# Designing a nanobody against a Paenibacillaceae carrier domain

The site on this target, a carrier domain-containing protein from Paenibacillaceae, mixes exposed leucine, isoleucine and methionine side chains with glutamates and a stretch of loop backbone. The chemical problem is to cover the greasy surface without stripping water from polar groups and leaving them unpaired. Every structure and binding outcome here is computed, not measured.

Target sequence: MSMAAEALTGKVVDIIAGIANRPAAETSAGHSLAEDLGIDSILMLELLARLEEEFGFELEIDDLRPEKLRSVEAVVRFVREKAGS

Starting nanobody: QVQLQESGGGLVQPGSSLRLSCAASGFEFHKYWMHWVRQAPGKGPEWVSIILSRSGSTNYATSVKGRFSISRDNPSKTLYLQMNSLRPEDSAVYYCARDGYLYFSDGKPVFDYDYRGQGTQVTVSS

Predicted complex (target, then binder):
Amino acid sequence: MSMAAEALTGKVVDIIAGIANRPAAETSAGHSLAEDLGIDSILMLELLARLEEEFGFELEIDDLRPEKLRSVEAVVRFVREKAGS
Amino acid sequence: QVQLQESGGGLVQPGSSLRLSCAASGFEFHKYWMHWVRQAPGKGPEWVSIILSRSGSTNYATSVKGRFSISRDNPSKTLYLQMNSLRPEDSAVYYCARDGYLYFSDGKPVFDYDYRGQGTQVTVSS
Repeated sequence: MSMAAEALTGKVVDIIAGIANRPAAETSAGHSLAEDLGIDSILMLELLARLEEEFGFELEIDDLRPEKLRSVEAVVRFVREKAGS
Repeated sequence: QVQLQESGGGLVQPGSSLRLSCAASGFEFHKYWMHWVRQAPGKGPEWVSIILSRSGSTNYATSVKGRFSISRDNPSKTLYLQMNSLRPEDSAVYYCARDGYLYFSDGKPVFDYDYRGQGTQVTVSS
């Protein structure tokens, strides 16, 4: 994992942890956003908005897929792809 | 307070076009995904279309795809629905709605709104 990829991962984890109102140190790659972190339908919208703003990408309808958004590591991969990393 | 005001409905013949407008106020319109929803007499609400806030990416119900076009103008805080090739089954009250939720069911996104306007009546009759 490159230094740029590590920085991106850290930023995504910080955002997810903030949305979930949990410490970043207690948030791991394997955590489910819904089941483990309690990110519900309202918080999911807030998460997506913060990711667009932080990483400067624009969501498309086809991006809204559960396999891209179900876990911390899935979200990290999704952001890496959208931000052109 | 959130306000959504639809206009542009009317009585038209089959094959006609109409353009609906929705004036938004009381919230940061450019940050919200927006919907059109319609409700015919004696039926439940039917989702028509969505437009995303930043990209302007859109999707449509199968029943209207290719005939209806959703658009938005963020500076004027206005949402639009261009309805072409209107059919009697398009007759309904049309509502502008602000997205408030995203969750997944059966591997598909499910959207839901938190606010809607009073609606505008569209009647397609010979």

Numbering is sequential along each chain and follows no antibody scheme. CDR1, CDR2 and CDR3 are the binder's recognition loops.

1. With Thr58→Trp introduced, the binder's predicted affinity falls sharply. This CDR2 threonine only grazes the target's Ile61, and the tryptophan variant cannot be placed reliably on the target. A large ring may not fit here, even though the original contact is light. The starting design remains the running best, which is replaced only when a variant improves on it.

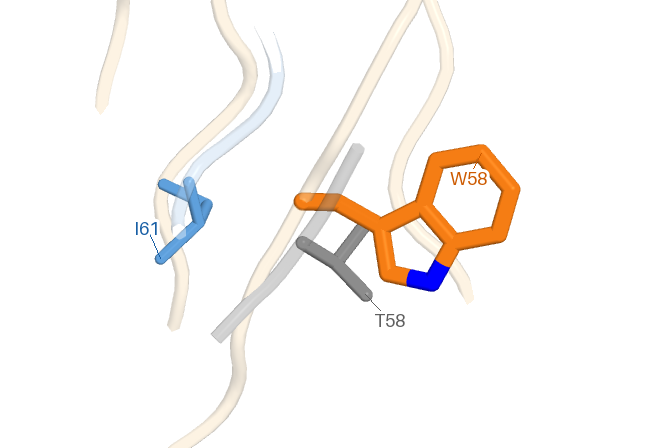
Thr58→Trp beside target Ile61, with the old side chain gray, the new one orange and target residues blue. In every panel, a dashed line is a polar contact in that particular model; the discussion ignores those that don't recur across predictions.

2. The predicted outcome for Tyr101→Val, compared with the running best, is a loss. The CDR3 tyrosine rests against the target's helical Ser41 and Ile42, whereas valine keeps only Ser41. The lost contact may matter, or valine's branching near the backbone may constrain the loop.

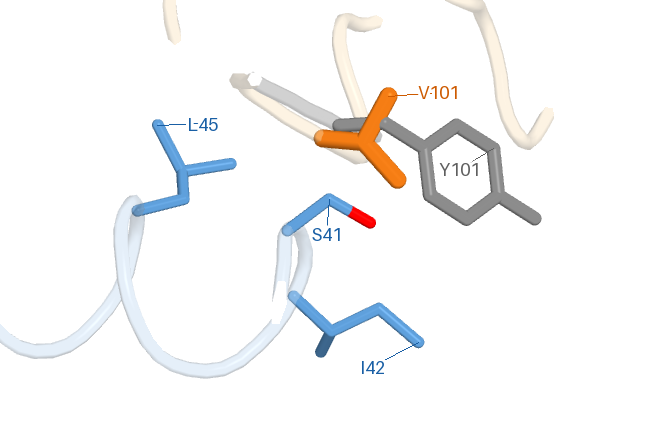
Tyr101→Val with target Ser41, Ile42 and Leu45.

3. Provided Trp33→Leu is present, the binder's hold is expected to loosen greatly. The CDR1 tryptophan covers the target's Leu45, Leu48 and Leu64, and without it no dependable pose emerges. Leucine is also hydrophobic, but is probably too small to span this patch.

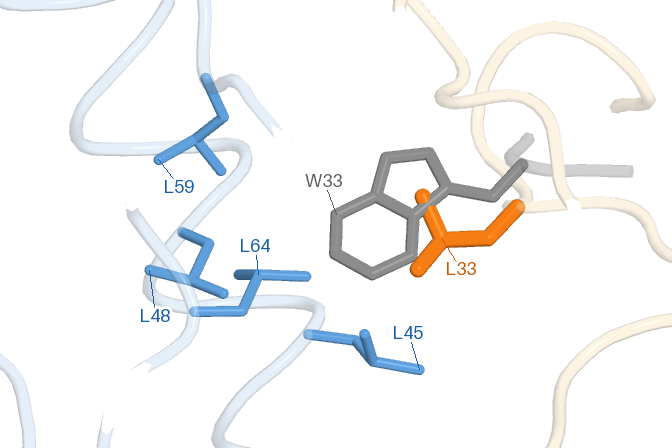
Trp33→Leu with target Leu45, Leu48, Leu59 and Leu64.

4. With Asp99→Glu introduced, computed affinity drops steeply. The CDR3 aspartate only brushes the target's Leu45, yet one extra methylene leaves the binding geometry uncertain. The contacts do not explain this, though aspartate may help shape the binder's own loop.

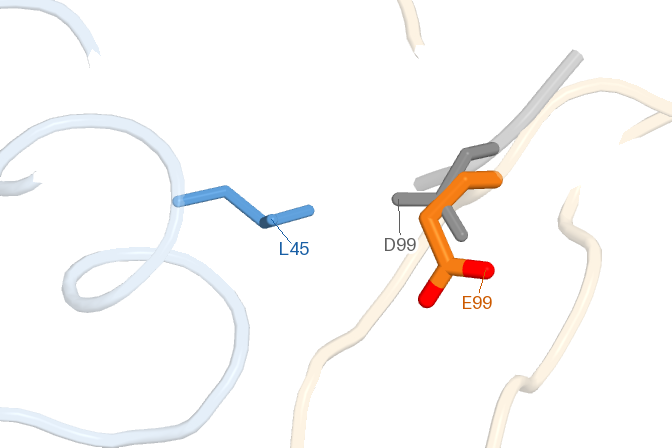
Asp99→Glu beside target Leu45.

5. The predicted outcome for Phe111→Tyr is a gain over the running best. In CDR3, phenylalanine lies against the target's Leu64, while tyrosine only skims its Ile61. Reduced packing does not explain an improvement, but the hydroxyl may suit a partly exposed position. This substitution is carried forward.

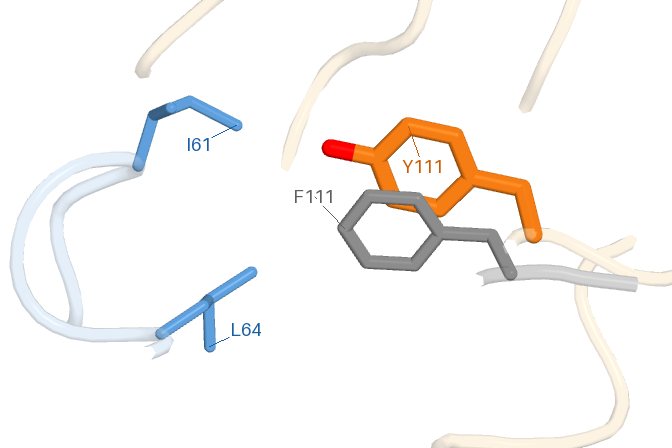
Phe111→Tyr with target Ile61 and Leu64.

6. Once Leu52→Arg is present, the modelled hold loosens greatly. The CDR2 leucine sits along the target's Leu59, Glu60 and Ile61, and the arginine variant has no trustworthy placement. Despite the nearby glutamate, this spot seems to call for a compact nonpolar side chain.

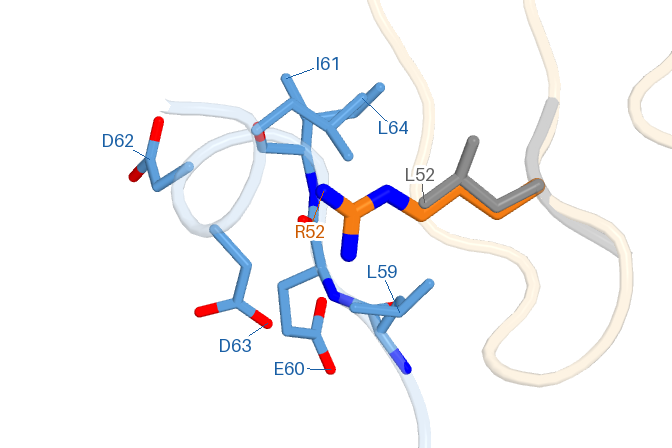
Leu52→Arg, laid onto the earlier design's pose, with target residues Leu59 through Leu64.

7. With Leu102→Asn introduced, predicted affinity falls a long way. This CDR3 leucine makes a backbone-to-backbone hydrogen bond with the target's Ser41 and packs against its Met44. Asparagine could in principle keep that bond, yet the complex becomes uncertain, suggesting that a polar amide is costly in these greasy surroundings.

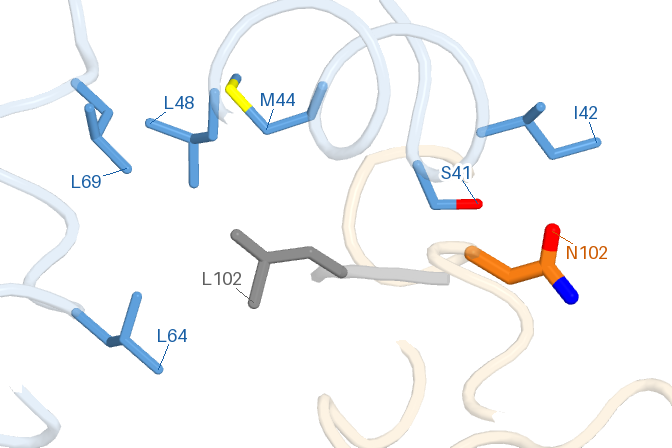
Leu102→Asn, laid onto the earlier design's pose, with target residues including Ser41, Met44 and Leu48.

8. The computed outcome for Arg54→Leu, against the running best, is a large loss. The CDR2 arginine lies against the target's Glu52 and Glu58, and with leucine no convincing pose is found. The likely cost is removing a positive charge from an acidic patch.

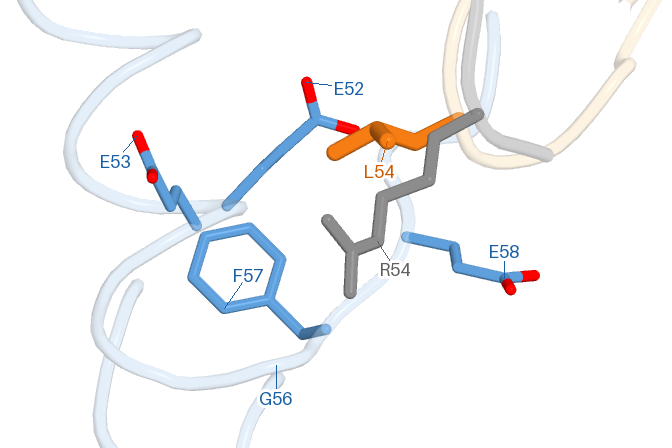
Arg54→Leu, laid onto the earlier design's pose, with target residues including Glu52, Glu53 and Glu58.

9. Provided Gly107→Ile is present, the hold is predicted to loosen greatly. Both residues make only glancing contact with the target's Pro66, so contacts offer no explanation. CDR3 may need a backbone shape here that glycine adopts easily and isoleucine resists.

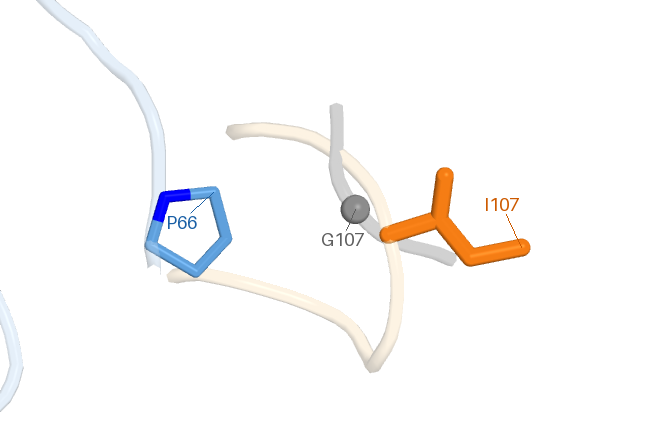
Gly107→Ile beside target Pro66.

10. With Leu52→Tyr introduced, modelled affinity falls sharply. Leucine's fit along the target's Leu59, Glu60 and Ile61 gives way to an uncertain pose. Tyrosine and arginine are both larger and more polar than leucine, so either property could account for the losses at this position.

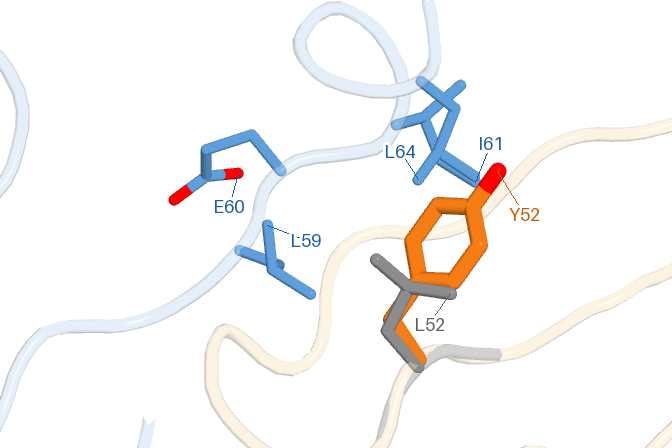
Leu52→Tyr, laid onto the earlier design's pose, with target Leu59, Glu60, Ile61 and Leu64.

11. The predicted outcome for Phe104→Gln is a heavy loss. The CDR3 ring nestles against the target's Leu64, Arg65, Pro66 and Leu69, while the glutamine variant cannot be positioned with confidence. A flexible amide is presumably a poor replacement for that broad nonpolar face.

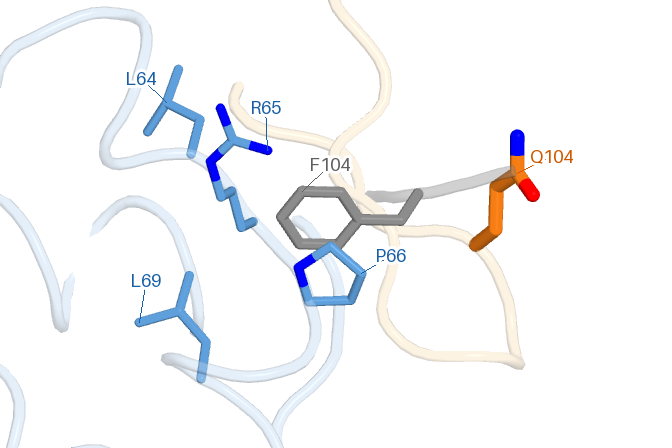
Phe104→Gln, laid onto the earlier design's pose, with target Leu64, Arg65, Pro66 and Leu69.

12. Once Ser55→Asn is present, the hold is expected to loosen greatly. The CDR2 serine hydrogen-bonds to the backbone of the target's Leu59, whereas asparagine keeps no consistent target contact. Hydrogen bonds depend on distance and angle, and the longer amide probably cannot match serine's geometry.

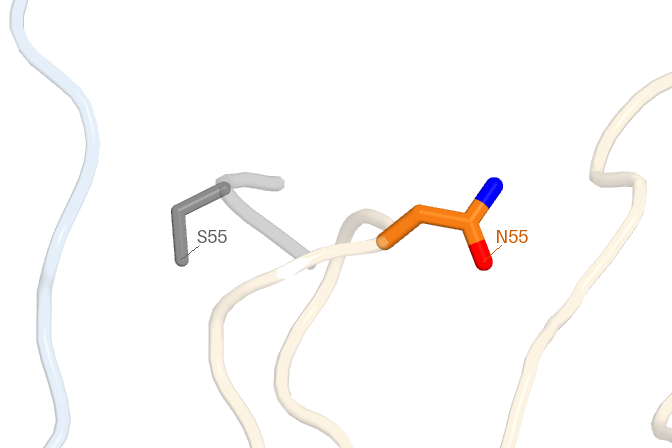
Ser55→Asn, with the old binder laid onto the new pose and no target residue close enough to draw.

13. With Phe104→Tyr introduced, predicted affinity falls. Tyrosine still meets the target's Leu64, Arg65 and Pro66, and adds a hydrogen bond to the Leu64 backbone, but loses the packing against Leu69. The new bond apparently does not repay the lost contact and the cost of taking a hydroxyl out of water.

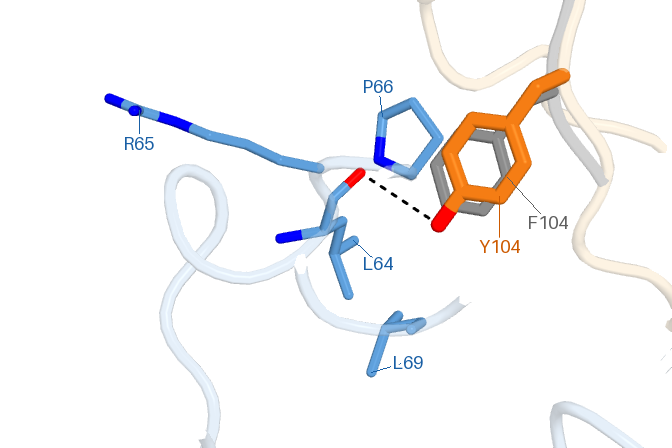
Phe104→Tyr with target Leu64, Arg65, Pro66 and Leu69.

14. The computed outcome for Tyr101→Gly, compared with the running best, is a gain. Packing against the target's Ser41 and Ile42 dwindles to light contact with them and Leu45, while the binder's Ser57 gains packing against target Ile61. Since valine hurts and glycine helps, backbone freedom may matter more here than side-chain contact. The glycine is carried forward alongside Tyr111.

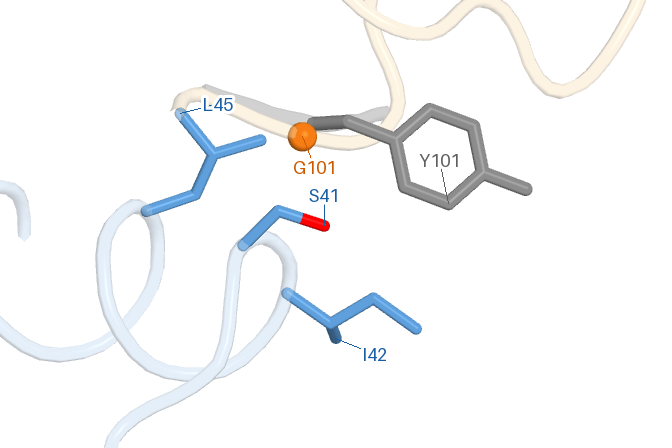
Tyr101→Gly with target Ser41, Ile42 and Leu45.

15. Provided Asn59→Gly + Val110→Lys are present, the modelled hold tightens. In CDR2, asparagine leans on the target's Ile61, which glycine hardly reaches. In CDR3, position 110 has no lasting target contact before or after. Lysine might complement the target's net negative charge, or glycine might ease crowding, but neither is tested alone, so neither can take the credit. Both are carried forward.

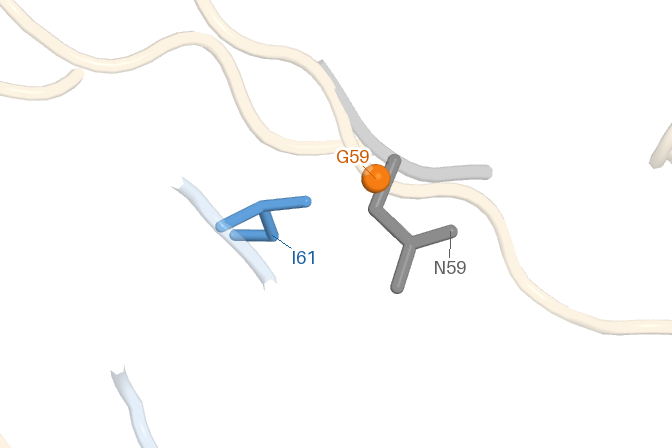
Asn59→Gly beside target Ile61.

16. With Pro109→Ala introduced, predicted affinity holds about steady. Proline and alanine each just brush the target's Leu64, suggesting that the proline ring is not essential at this CDR3 position. The running best keeps proline.

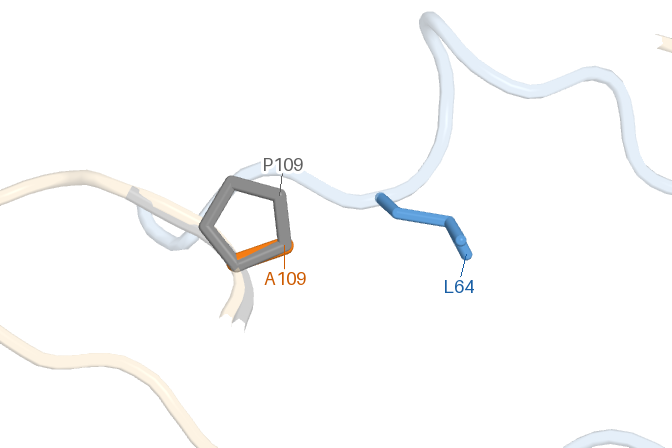
Pro109→Ala beside target Leu64.

17. The predicted outcome for Gly107→Ala is a loss. The faint contact with the target's Pro66 persists and again explains nothing. Alanine costs less than isoleucine does in the earlier background, which fits a loop with little tolerance for a side chain here.

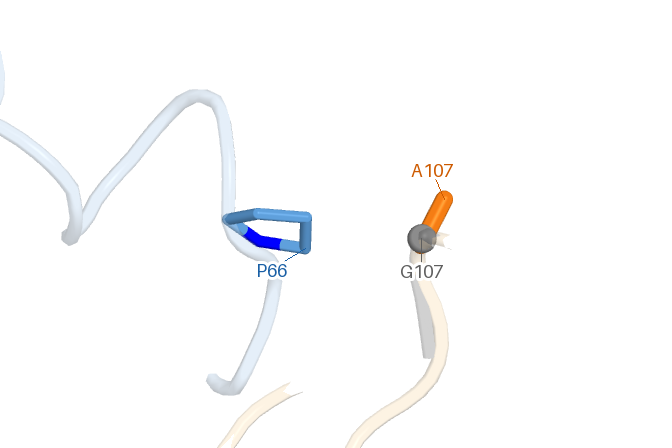
Gly107→Ala beside target Pro66.

18. Once Leu102→Tyr is present, the computed hold loosens. Tyrosine keeps the contacts with the target's Ser41 and Met44, reaches its Leu45, Leu48, Leu64 and Leu69, and hydrogen-bonds to the Leu64 backbone. Elsewhere, the binder's Leu52 gains packing against target Leu64 while the binder's Phe104 loses it, and the binder's Arg54 loses a salt bridge with target Glu52. The bigger ring may win its local contacts by displacing more valuable ones.

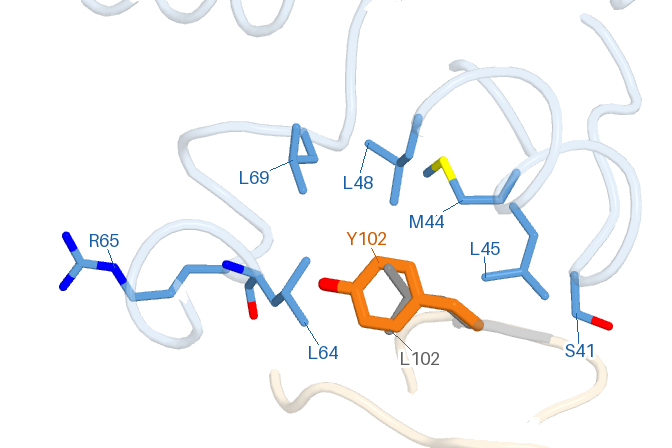
Leu102→Tyr with target residues including Ser41, Met44, Leu48 and Leu64.

19. With Tyr111→Met introduced, predicted affinity drops steeply. Tyrosine only grazes the target's Ile61 and Leu64, yet methionine leaves the pose in doubt. Such light contacts do not explain the loss. Because phenylalanine also supports a defined interface, an aromatic ring may brace CDR3 here.

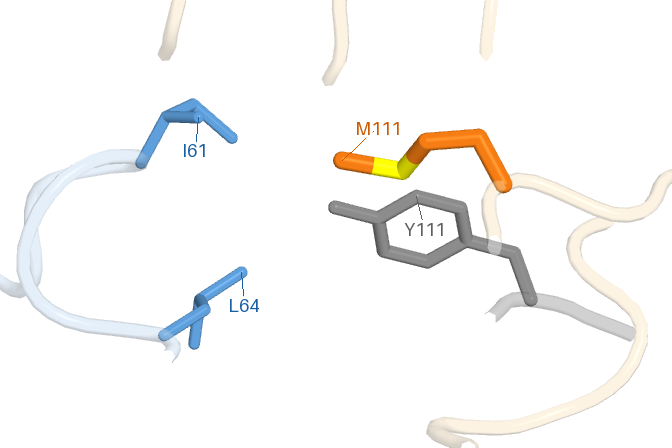
Tyr111→Met with target Ile61 and Leu64.

The best design overall is variant 15, which carries Asn59→Gly + Tyr101→Gly + Val110→Lys + Phe111→Tyr. Its predicted binding is far better than that of the start, and its interface is modelled with confidence.

Final nanobody: QVQLQESGGGLVQPGSSLRLSCAASGFEFHKYWMHWVRQAPGKGPEWVSIILSRSGSTGYATSVKGRFSISRDNPSKTLYLQMNSLRPEDSAVYYCARDGGLYFSDGKPKYDYDYRGQGTQVTVSS

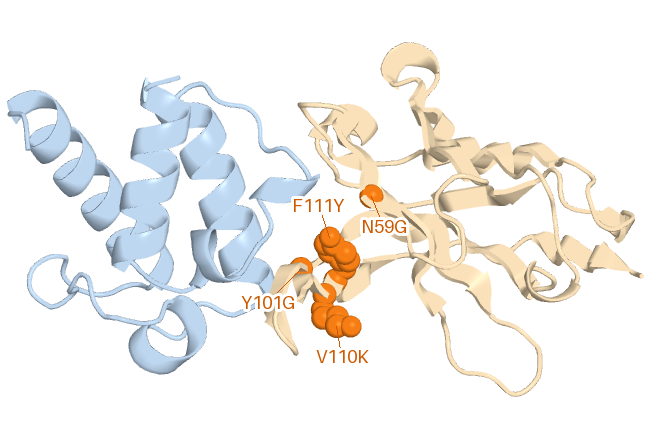
The whole final complex, with the target pale blue, the binder pale orange and the side chains that differ from the start as orange spheres.

The predictions favor a binder that covers the target's hydrophobic surface with well-fitted nonpolar side chains. The binder's Trp33 spans target Leu45, Leu48 and Leu64, and its Phe104 covers target Leu64, Arg65, Pro66 and Leu69. Medium-sized leucines suit binder positions 52 and 102, facing target Ile61 and Met44 respectively.

Around that core, they favor precisely placed polar groups. The binder's positive Arg54 pairs with target Glu52, and its small Ser55 bonds to the backbone of target Leu59. The final model also has hydrogen bonds from binder Ser57 to target Glu60 and the Ile61 backbone, and from binder Asp112 to target Ser41, although no variant tests those two positions.

Within CDR3, the predictions favor glycine at 101 and 107 and an aromatic ring, preferably tyrosine, at 111. The binder's Gly59 and Lys110 are supported only as a pair. The changes to avoid are shrinking the core side chains or making them more polar, removing the charge at binder position 54, and enlarging its residues at 55, 58, 99 or 107. Extra contacts alone are no reason to expect tighter binding.